Side-chain changes in an antibody Fv designed against a DUF2442 domain-containing protein

The starting design was an antibody Fv that sat against its target, a DUF2442 domain-containing protein from unclassified Bacteroidota, mainly through its heavy-chain loops. All structures and outcomes described here were computed from models of the interface, and none was measured.

Target: MNENDYKPVAVTSVKTLDDYKIELTFDDGCTKIVDLKPLLNKSITEPLKKPDYFSQVKIDNFGGIYWPNTYDICPDFLRYYI

Starting design: VH: QVQLQESGPGLVKPSETLSLTCTVSGGSISSFNYLWGWIRQPPGKGLEWIGSIRYNGRANYNPSLKSRVTISVDTSKNQFSLKMNSMTAADTAVYYCARLDSYDPSDGGLSRRGNFAYWGQGTLVTVSS VL: QSALTQPPSVSGAPGQRVAISCTGSSANLNDGILVHWYQQLPRTAPKLLIYGNDKRPSGVPDRFSGSQSGTSASLVITGLQPEDEADYFCQSFDYEEQAEVFGTGTKVTVL

This is the structural model for those sequences.
Amino acid sequence: MNENDYKPVAVTSVKTLDDYKIELTFDDGCTKIVDLKPLLNKSITEPLKKPDYFSQVKIDNFGGIYWPNTYDICPDFLRYYI
Amino acid sequence: QVQLQESGPGLVKPSETLSLTCTVSGGSISSFNYLWGWIRQPPGKGLEWIGSIRYNGRANYNPSLKSRVTISVDTSKNQFSLKMNSMTAADTAVYYCARLDSYDPSDGGLSRRGNFAYWGQGTLVTVSS
Amino acid sequence: QSALTQPPSVSGAPGQRVAISCTGSSANLNDGILVHWYQQLPRTAPKLLIYGNDKRPSGVPDRFSGSQSGTSASLVITGLQPEDEADYFCQSFDYEEQAEVFGTGTKVTVL
């Protein structure tokens, strides 16, 4: 992905939903439901398929989201590319 | 082709604040795929990560330094900066700026799996009265 | 504060093989955490040598290879050459500290 013209964002809240979806709120006021199922196609994302593990998502200091096994997703990707 | 260059004073008195700037050329600091880091190396010693910043202005810091470090970004100048308060002789080091590249940018991954692909040449900062 | 542990030095004659270990805790070196390696020639900045445990950036000779298993990673240099005399650092991410961490560094001496 190249440089972009979008405003930089950060996740301010994350809530896990059923079926590998998450509800996100960003610091620009946007609230969005994102379907992460299409991303669960790598060995690093295998643990996310278990609901108890999926729910362990946290927000990092950059405003991205991450899981205990180090898989992470930046906020611009979540806001603009999913 | 991206280049990073540190600038700032080479000499700082004890208890004063270090202020360094990294200028990025050949690429934009406003890319969401990268983080921008500061790393230091005392003479003859190893590398210590100080912190990294995203172009949104949010930063992550080495917990041992966090109380006295601030990293900031100025996207209009294509620069990011380090301020470190309360300098002591133990802070004498070469200070590097570097770009942290995502291991797998296709799904937006960043710091937890990333590497420092591009480094500045480094600037020696000596803390001495 | 946290560091990955490396031997302080290793040495070999030209043409020989040397290996550099990088040992961590389960919080900063495990099968889910990638390890990267840097070469630092005297009085120069570090240069990325191996990323993602075992991948070489363009321009890095295939005599450099990396591997990772458990809480350890290894950098191997085969066909050792005089220009390989440098300091080598591993790097990973520490999940508990939420911090980038470097190894203690290894000086490679070519005899």

Binder residues are marked HC (heavy chain) or LC (light chain), and unmarked residues belong to the target. Numbering is sequential along each chain and follows no antibody scheme.

CDR-H2 surrounded target F62 and reached P8, A10, N61 and D76, while CDR-H1 met C74, D76 and Y81. CDR-H3 formed backbone hydrogen bonds along D72 and C74 and presented acidic side chains to K42. The light chain touched Y66 and T70. Each trial was compared with the best design so far, called the parent sequence.

The first trial, HC D104H, replaced an aspartate that formed a salt bridge with target K42. Compared with the parent sequence, it produced looser predicted binding. The histidine only grazed C74, and other contacts slipped, including the hydrogen bond from HC N56 to the V9 backbone. A mostly neutral histidine was probably a poor substitute for a carboxylate beside lysine.

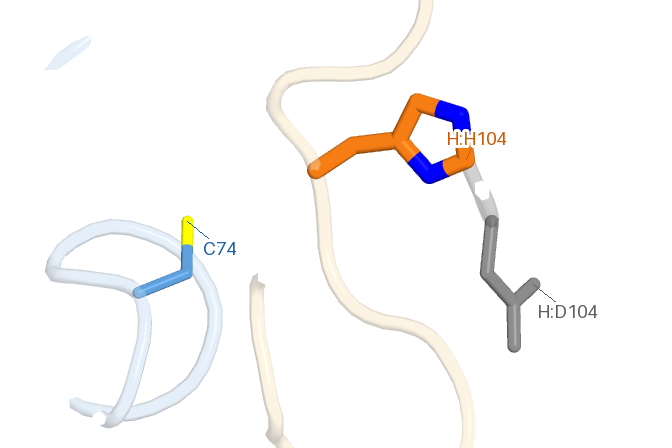
HC D104H with target C74, the old binder overlaid on the new pose, showing the old side chain in gray, the new in orange and the target in blue. In every panel, a dashed line is a polar contact in that particular model; only those that persist from model to model count as bonds in the text.

HC G108D added a side chain to a glycine whose backbone was hydrogen-bonded to that of target C74. Predicted affinity turned out lower. The backbone bond disappeared, and the aspartate made only glancing contact with K42. Another negative charge may have been hard to accommodate in an already acidic loop, close to the hydrophobic L39 and F77.

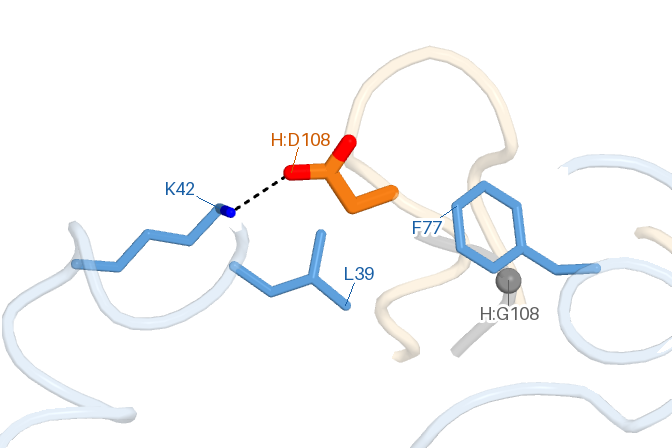
HC G108D with target L39, K42 and F77, the old binder overlaid on the new pose.

HC S28K changed a CDR-H1 serine that had no consistent contact with the target. The modelled association seemed to hold. The lysine found no lasting partner either, suggesting that the position lay outside the working interface, and the change was not kept.

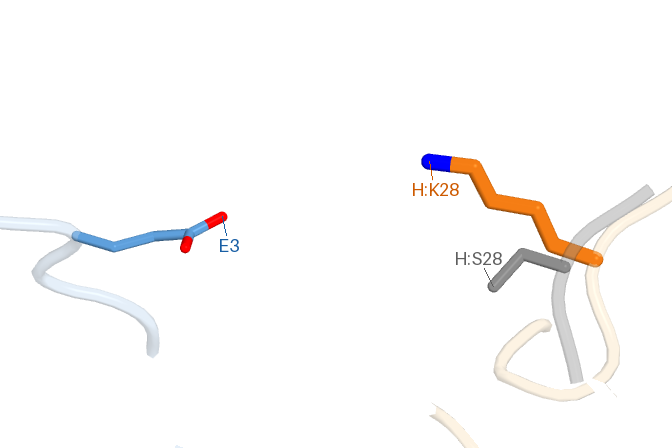
HC S28K with target E3.

HC N60F replaced an asparagine that hydrogen-bonded to target N61 and rested against N61 and F62. Applied to the parent sequence, it was predicted to disfavor binding strongly. The variant could not be placed reliably on the target, so its contacts were unknown. Phenylalanine cannot supply that side-chain hydrogen bond, and its ring may also have been too large for the site.

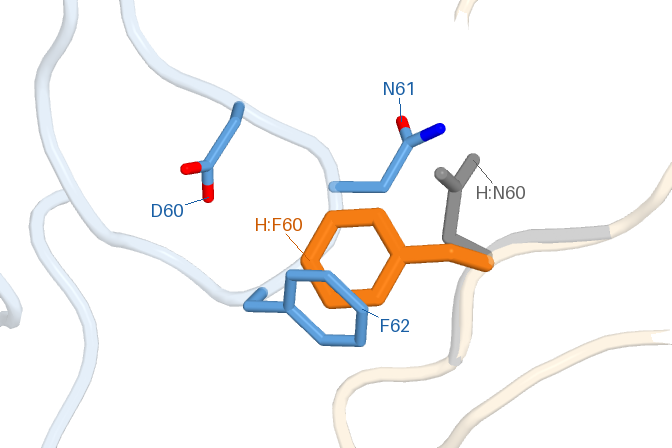
HC N60F with target D60, N61 and F62, the variant overlaid on the earlier design's pose.

HC F32M altered a CDR-H1 phenylalanine that lay against target M1, C74, D76 and Y81. The variant was predicted to bind more tightly than the parent sequence. Methionine kept C74, D76 and Y81 and reached E3 and F77 in place of M1. Its flexible, nonpolar chain probably followed this surface better than a rigid ring. The change was carried forward.

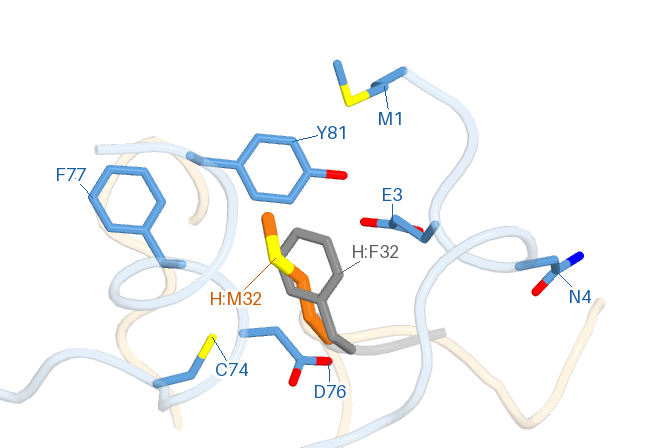
HC F32M with target M1, E3, N4, C74, D76, F77 and Y81.

HC N60S returned to the asparagine that touched target F62 and hydrogen-bonded to N61. It produced tighter computed binding and joined the parent sequence. Serine preserved the same contacts, hydrogen bond included, although a salt bridge between HC R112 and D72 was lost. The contacts alone did not explain the gain, but a shorter polar side chain may have made the bond with less crowding.

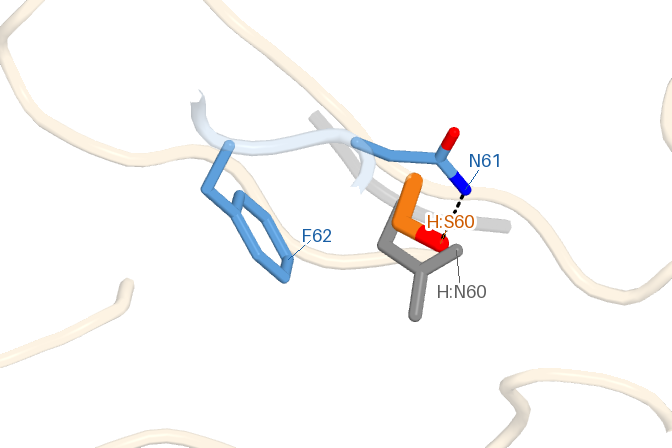
HC N60S with target N61 and F62.

HC R58F/R113M replaced two arginines. HC R58 had lain against target A10 and F62 and formed a salt bridge with D27, while HC R113 had touched I44 and T70. Predicted affinity turned out much lower. The phenylalanine kept A10 and F62 but offered D27 nothing, and the methionine kept only T70. Elsewhere, HC R112 regained its salt bridge with D72, and LC Q98 eased away from Y66. Leaving D27 unpaired was a plausible cost, though the effects of the two changes could not be separated.

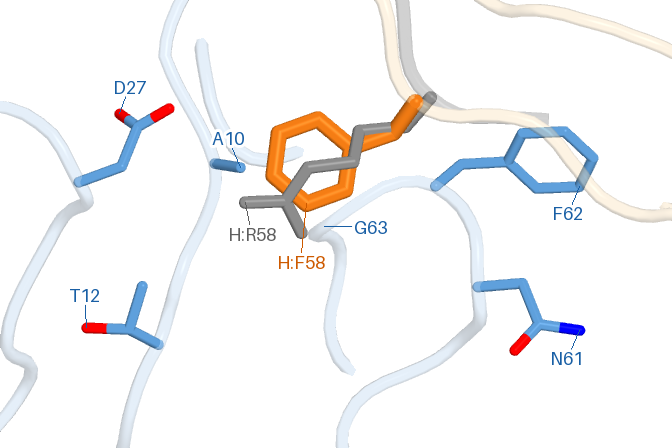
HC R58F with target A10, T12, D27, N61, F62 and G63.

LC Y95F removed the hydroxyl from a CDR-L3 tyrosine that lightly brushed target Y66 and P68. In the model, the association seemed to hold steady. The phenylalanine settled more closely against both residues, apparently without enough benefit to matter, and the parent sequence kept its tyrosine.

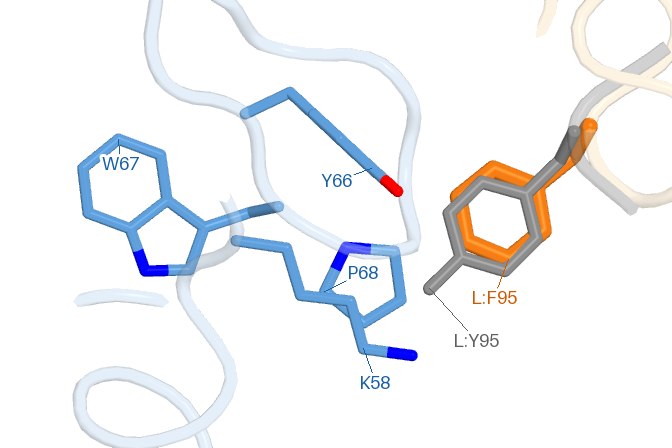
LC Y95F with target K58, Y66, W67 and P68.

HC S52R put a long, charged side chain where a serine had sat against target F62. The change was predicted to disfavor binding heavily. Arginine still touched F62, but HC N56 lost its hydrogen bonds to the V9 and F62 backbones, and HC S60 lost its bond to N61. The added bulk probably pushed CDR-H2 out of position, and a new contact between LC Y95 and T70 did not compensate.

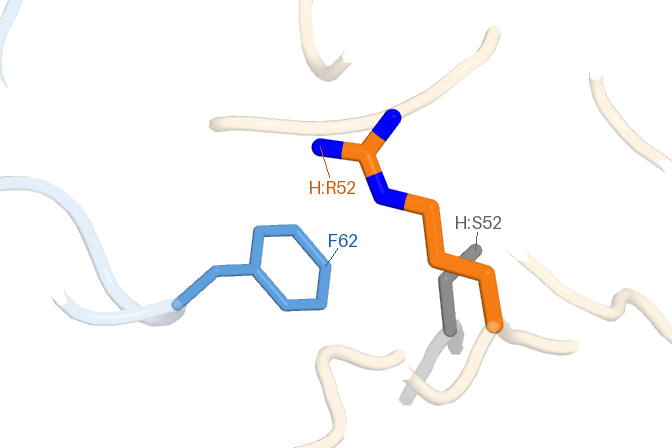
HC S52R with target F62.

HC D107Y replaced an aspartate that formed a salt bridge with target K42 and both touched and hydrogen-bonded to Y71. This variant was expected to bind less tightly than the parent sequence. The tyrosine leaned against K42 and F77 but made neither polar interaction. As at HC position 104, this region seemed to prefer a carboxylate to a ring.

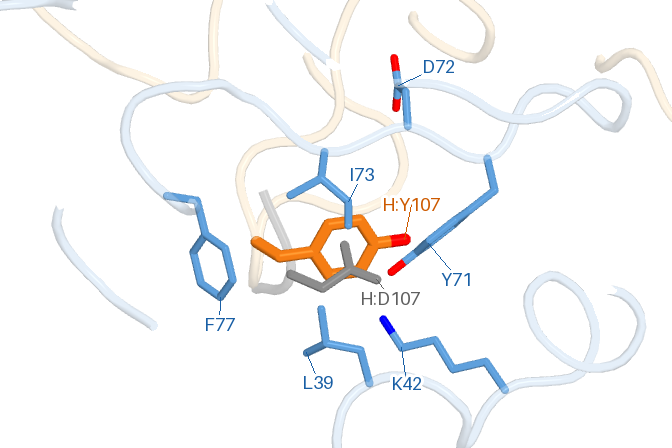
HC D107Y with target L39, K42, Y71, D72, I73 and F77.

HC R58Y/LC G32D changed both chains. The arginine had contacted target A10 and F62 and paired with D27, and the glycine backbone had hydrogen-bonded to T70. Together the changes produced tighter predicted binding, and both were carried forward. The tyrosine kept A10 and F62 and hydrogen-bonded to D27. The aspartate retained the backbone bond and added contact with N69, while LC I33 drew back from T70 and LC Q98 from Y66. A ring with a hydroxyl may have suited the mixed surface around D27, but either change could have supplied the gain.

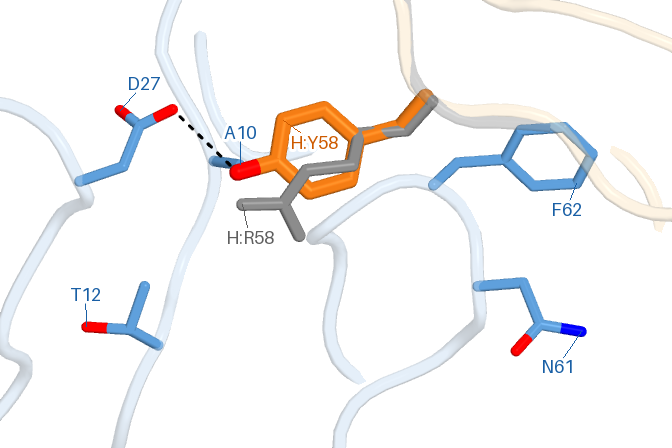
HC R58Y with target A10, T12, D27, N61 and F62.

HC Y58A cut the new tyrosine, which reached target A10, F62 and D27, back to a methyl group. Computed affinity turned out far lower. Alanine touched only F62, although HC M32 picked up contact with E3. This single change indicated that the tyrosine mattered, probably through both its coverage of A10 and its hydrogen bond to D27. It did not establish whether tyrosine alone was better than arginine.

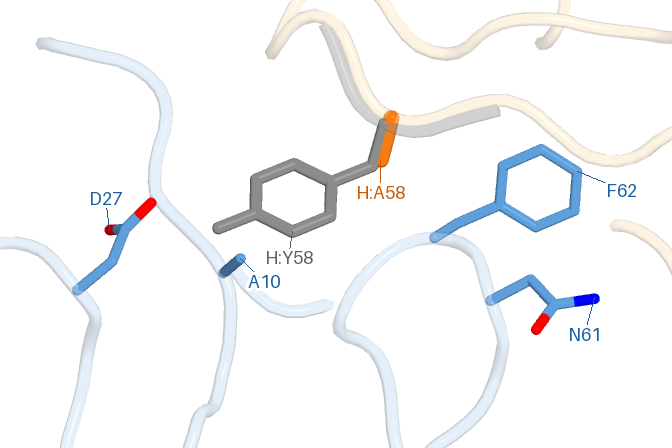
HC Y58A with target A10, D27, N61 and F62.

LC Q98V changed a glutamine that by then only skimmed target Y66. The predicted association seemed unchanged. Valine made a similarly faint contact with N61, and HC R113 came to rest against T70. The position was probably too peripheral for either side chain to contribute much, and glutamine stayed.

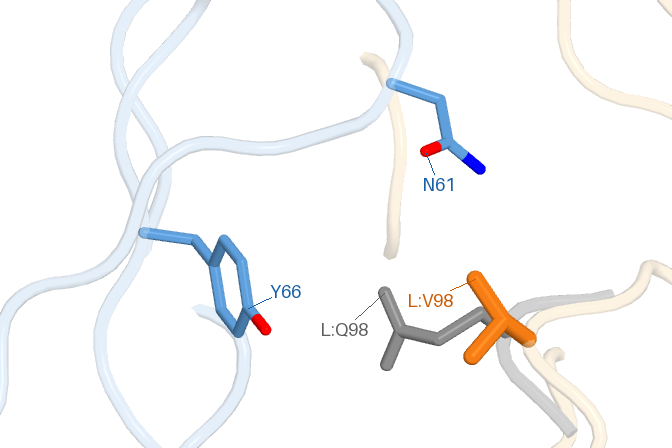
LC Q98V with target N61 and Y66.

HC G108F placed a ring on the glycine that shared a backbone hydrogen bond with target C74. Applied to the parent sequence, it was binding-neutral in the prediction and was not kept. The backbone bond survived, and the ring met F77. HC S111 gained hydrogen bonds to target D60 and D72 and contact with F62, while HC D107 lost its bond to Y71, so gains and losses may have cancelled. Since a large side chain fitted, the earlier aspartate had more likely suffered from its charge than its size.

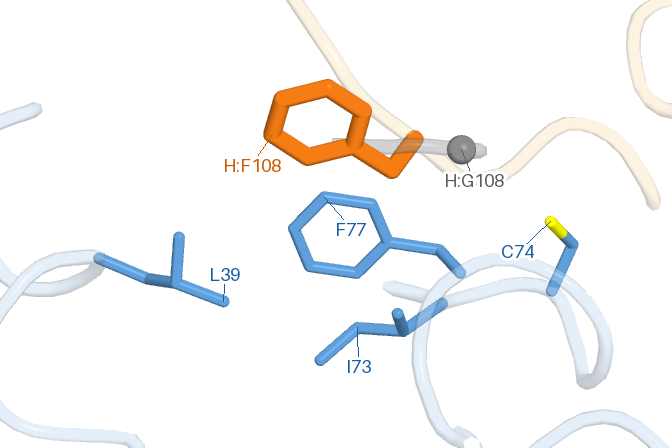
HC G108F with target L39, I73, C74 and F77.

HC S60T added a methyl group to the serine that hydrogen-bonded to target N61 and touched N61 and F62. The variant was predicted to bind much less tightly than the parent sequence. Threonine stayed against both residues but lost the hydrogen bond, and HC Y58 came into contact with N61. In a confined site, the branched side chain may have turned its hydroxyl away from its partner.

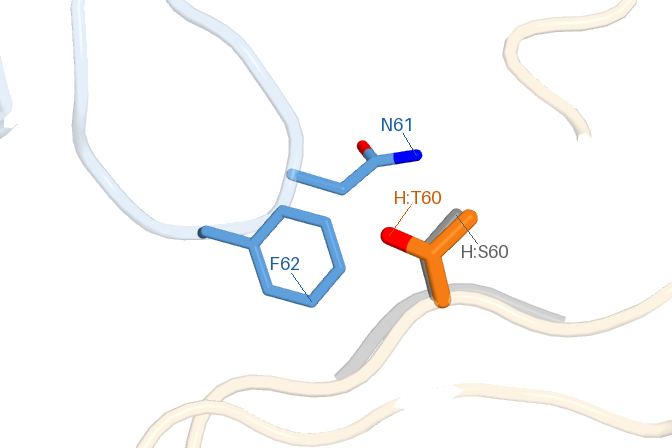
HC S60T with target N61 and F62.

The best design overall carried HC F32M/R58Y/N60S and LC G32D. It was predicted to bind far better than the starting design, and its interface was modelled with confidence.

Final design: VH: QVQLQESGPGLVKPSETLSLTCTVSGGSISSMNYLWGWIRQPPGKGLEWIGSIRYNGYASYNPSLKSRVTISVDTSKNQFSLKMNSMTAADTAVYYCARLDSYDPSDGGLSRRGNFAYWGQGTLVTVSS VL: QSALTQPPSVSGAPGQRVAISCTGSSANLNDDILVHWYQQLPRTAPKLLIYGNDKRPSGVPDRFSGSQSGTSASLVITGLQPEDEADYFCQSFDYEEQAEVFGTGTKVTVL

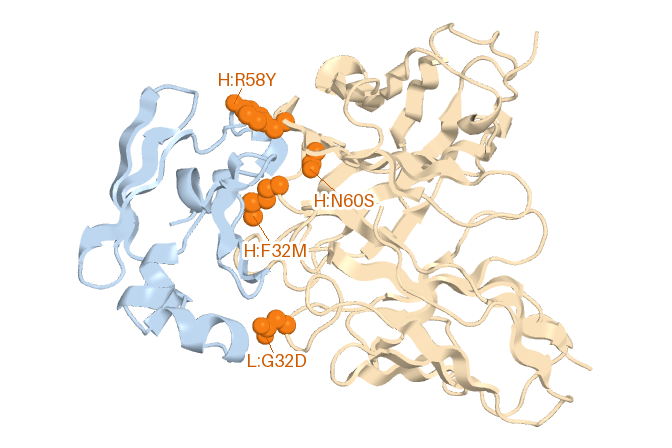
The final complex, with the target in pale blue, the binder in pale orange and the side chains that differ from the start as orange spheres.

Against this target, the predictions favored a close fit of CDR-H2 around N61 and F62. That meant keeping the small serine at HC 52 and using a small, unbranched hydrogen-bonding residue at HC 60, where serine did best. HC 58 called for a side chain that could cover A10 and F62 while giving D27 a polar partner, as tyrosine did in the company of LC D32. At HC 32, flexible methionine was preferred to phenylalanine against C74, D76 and Y81. HC R54, HC Y55 and HC N56 held the surface around D76 and P8 but were never varied.

In CDR-H3, the predictions favored aspartates at HC 104 and HC 107 facing K42, and an intact backbone bond from HC 108 to C74. The changes tried at HC 28, LC 95 and LC 98 made little difference. The choices to avoid were bulk at HC 52, a ring or a branch near the backbone at HC 60, truncation at HC 58, negative charge at HC 108, and removal of either carboxylate paired with K42.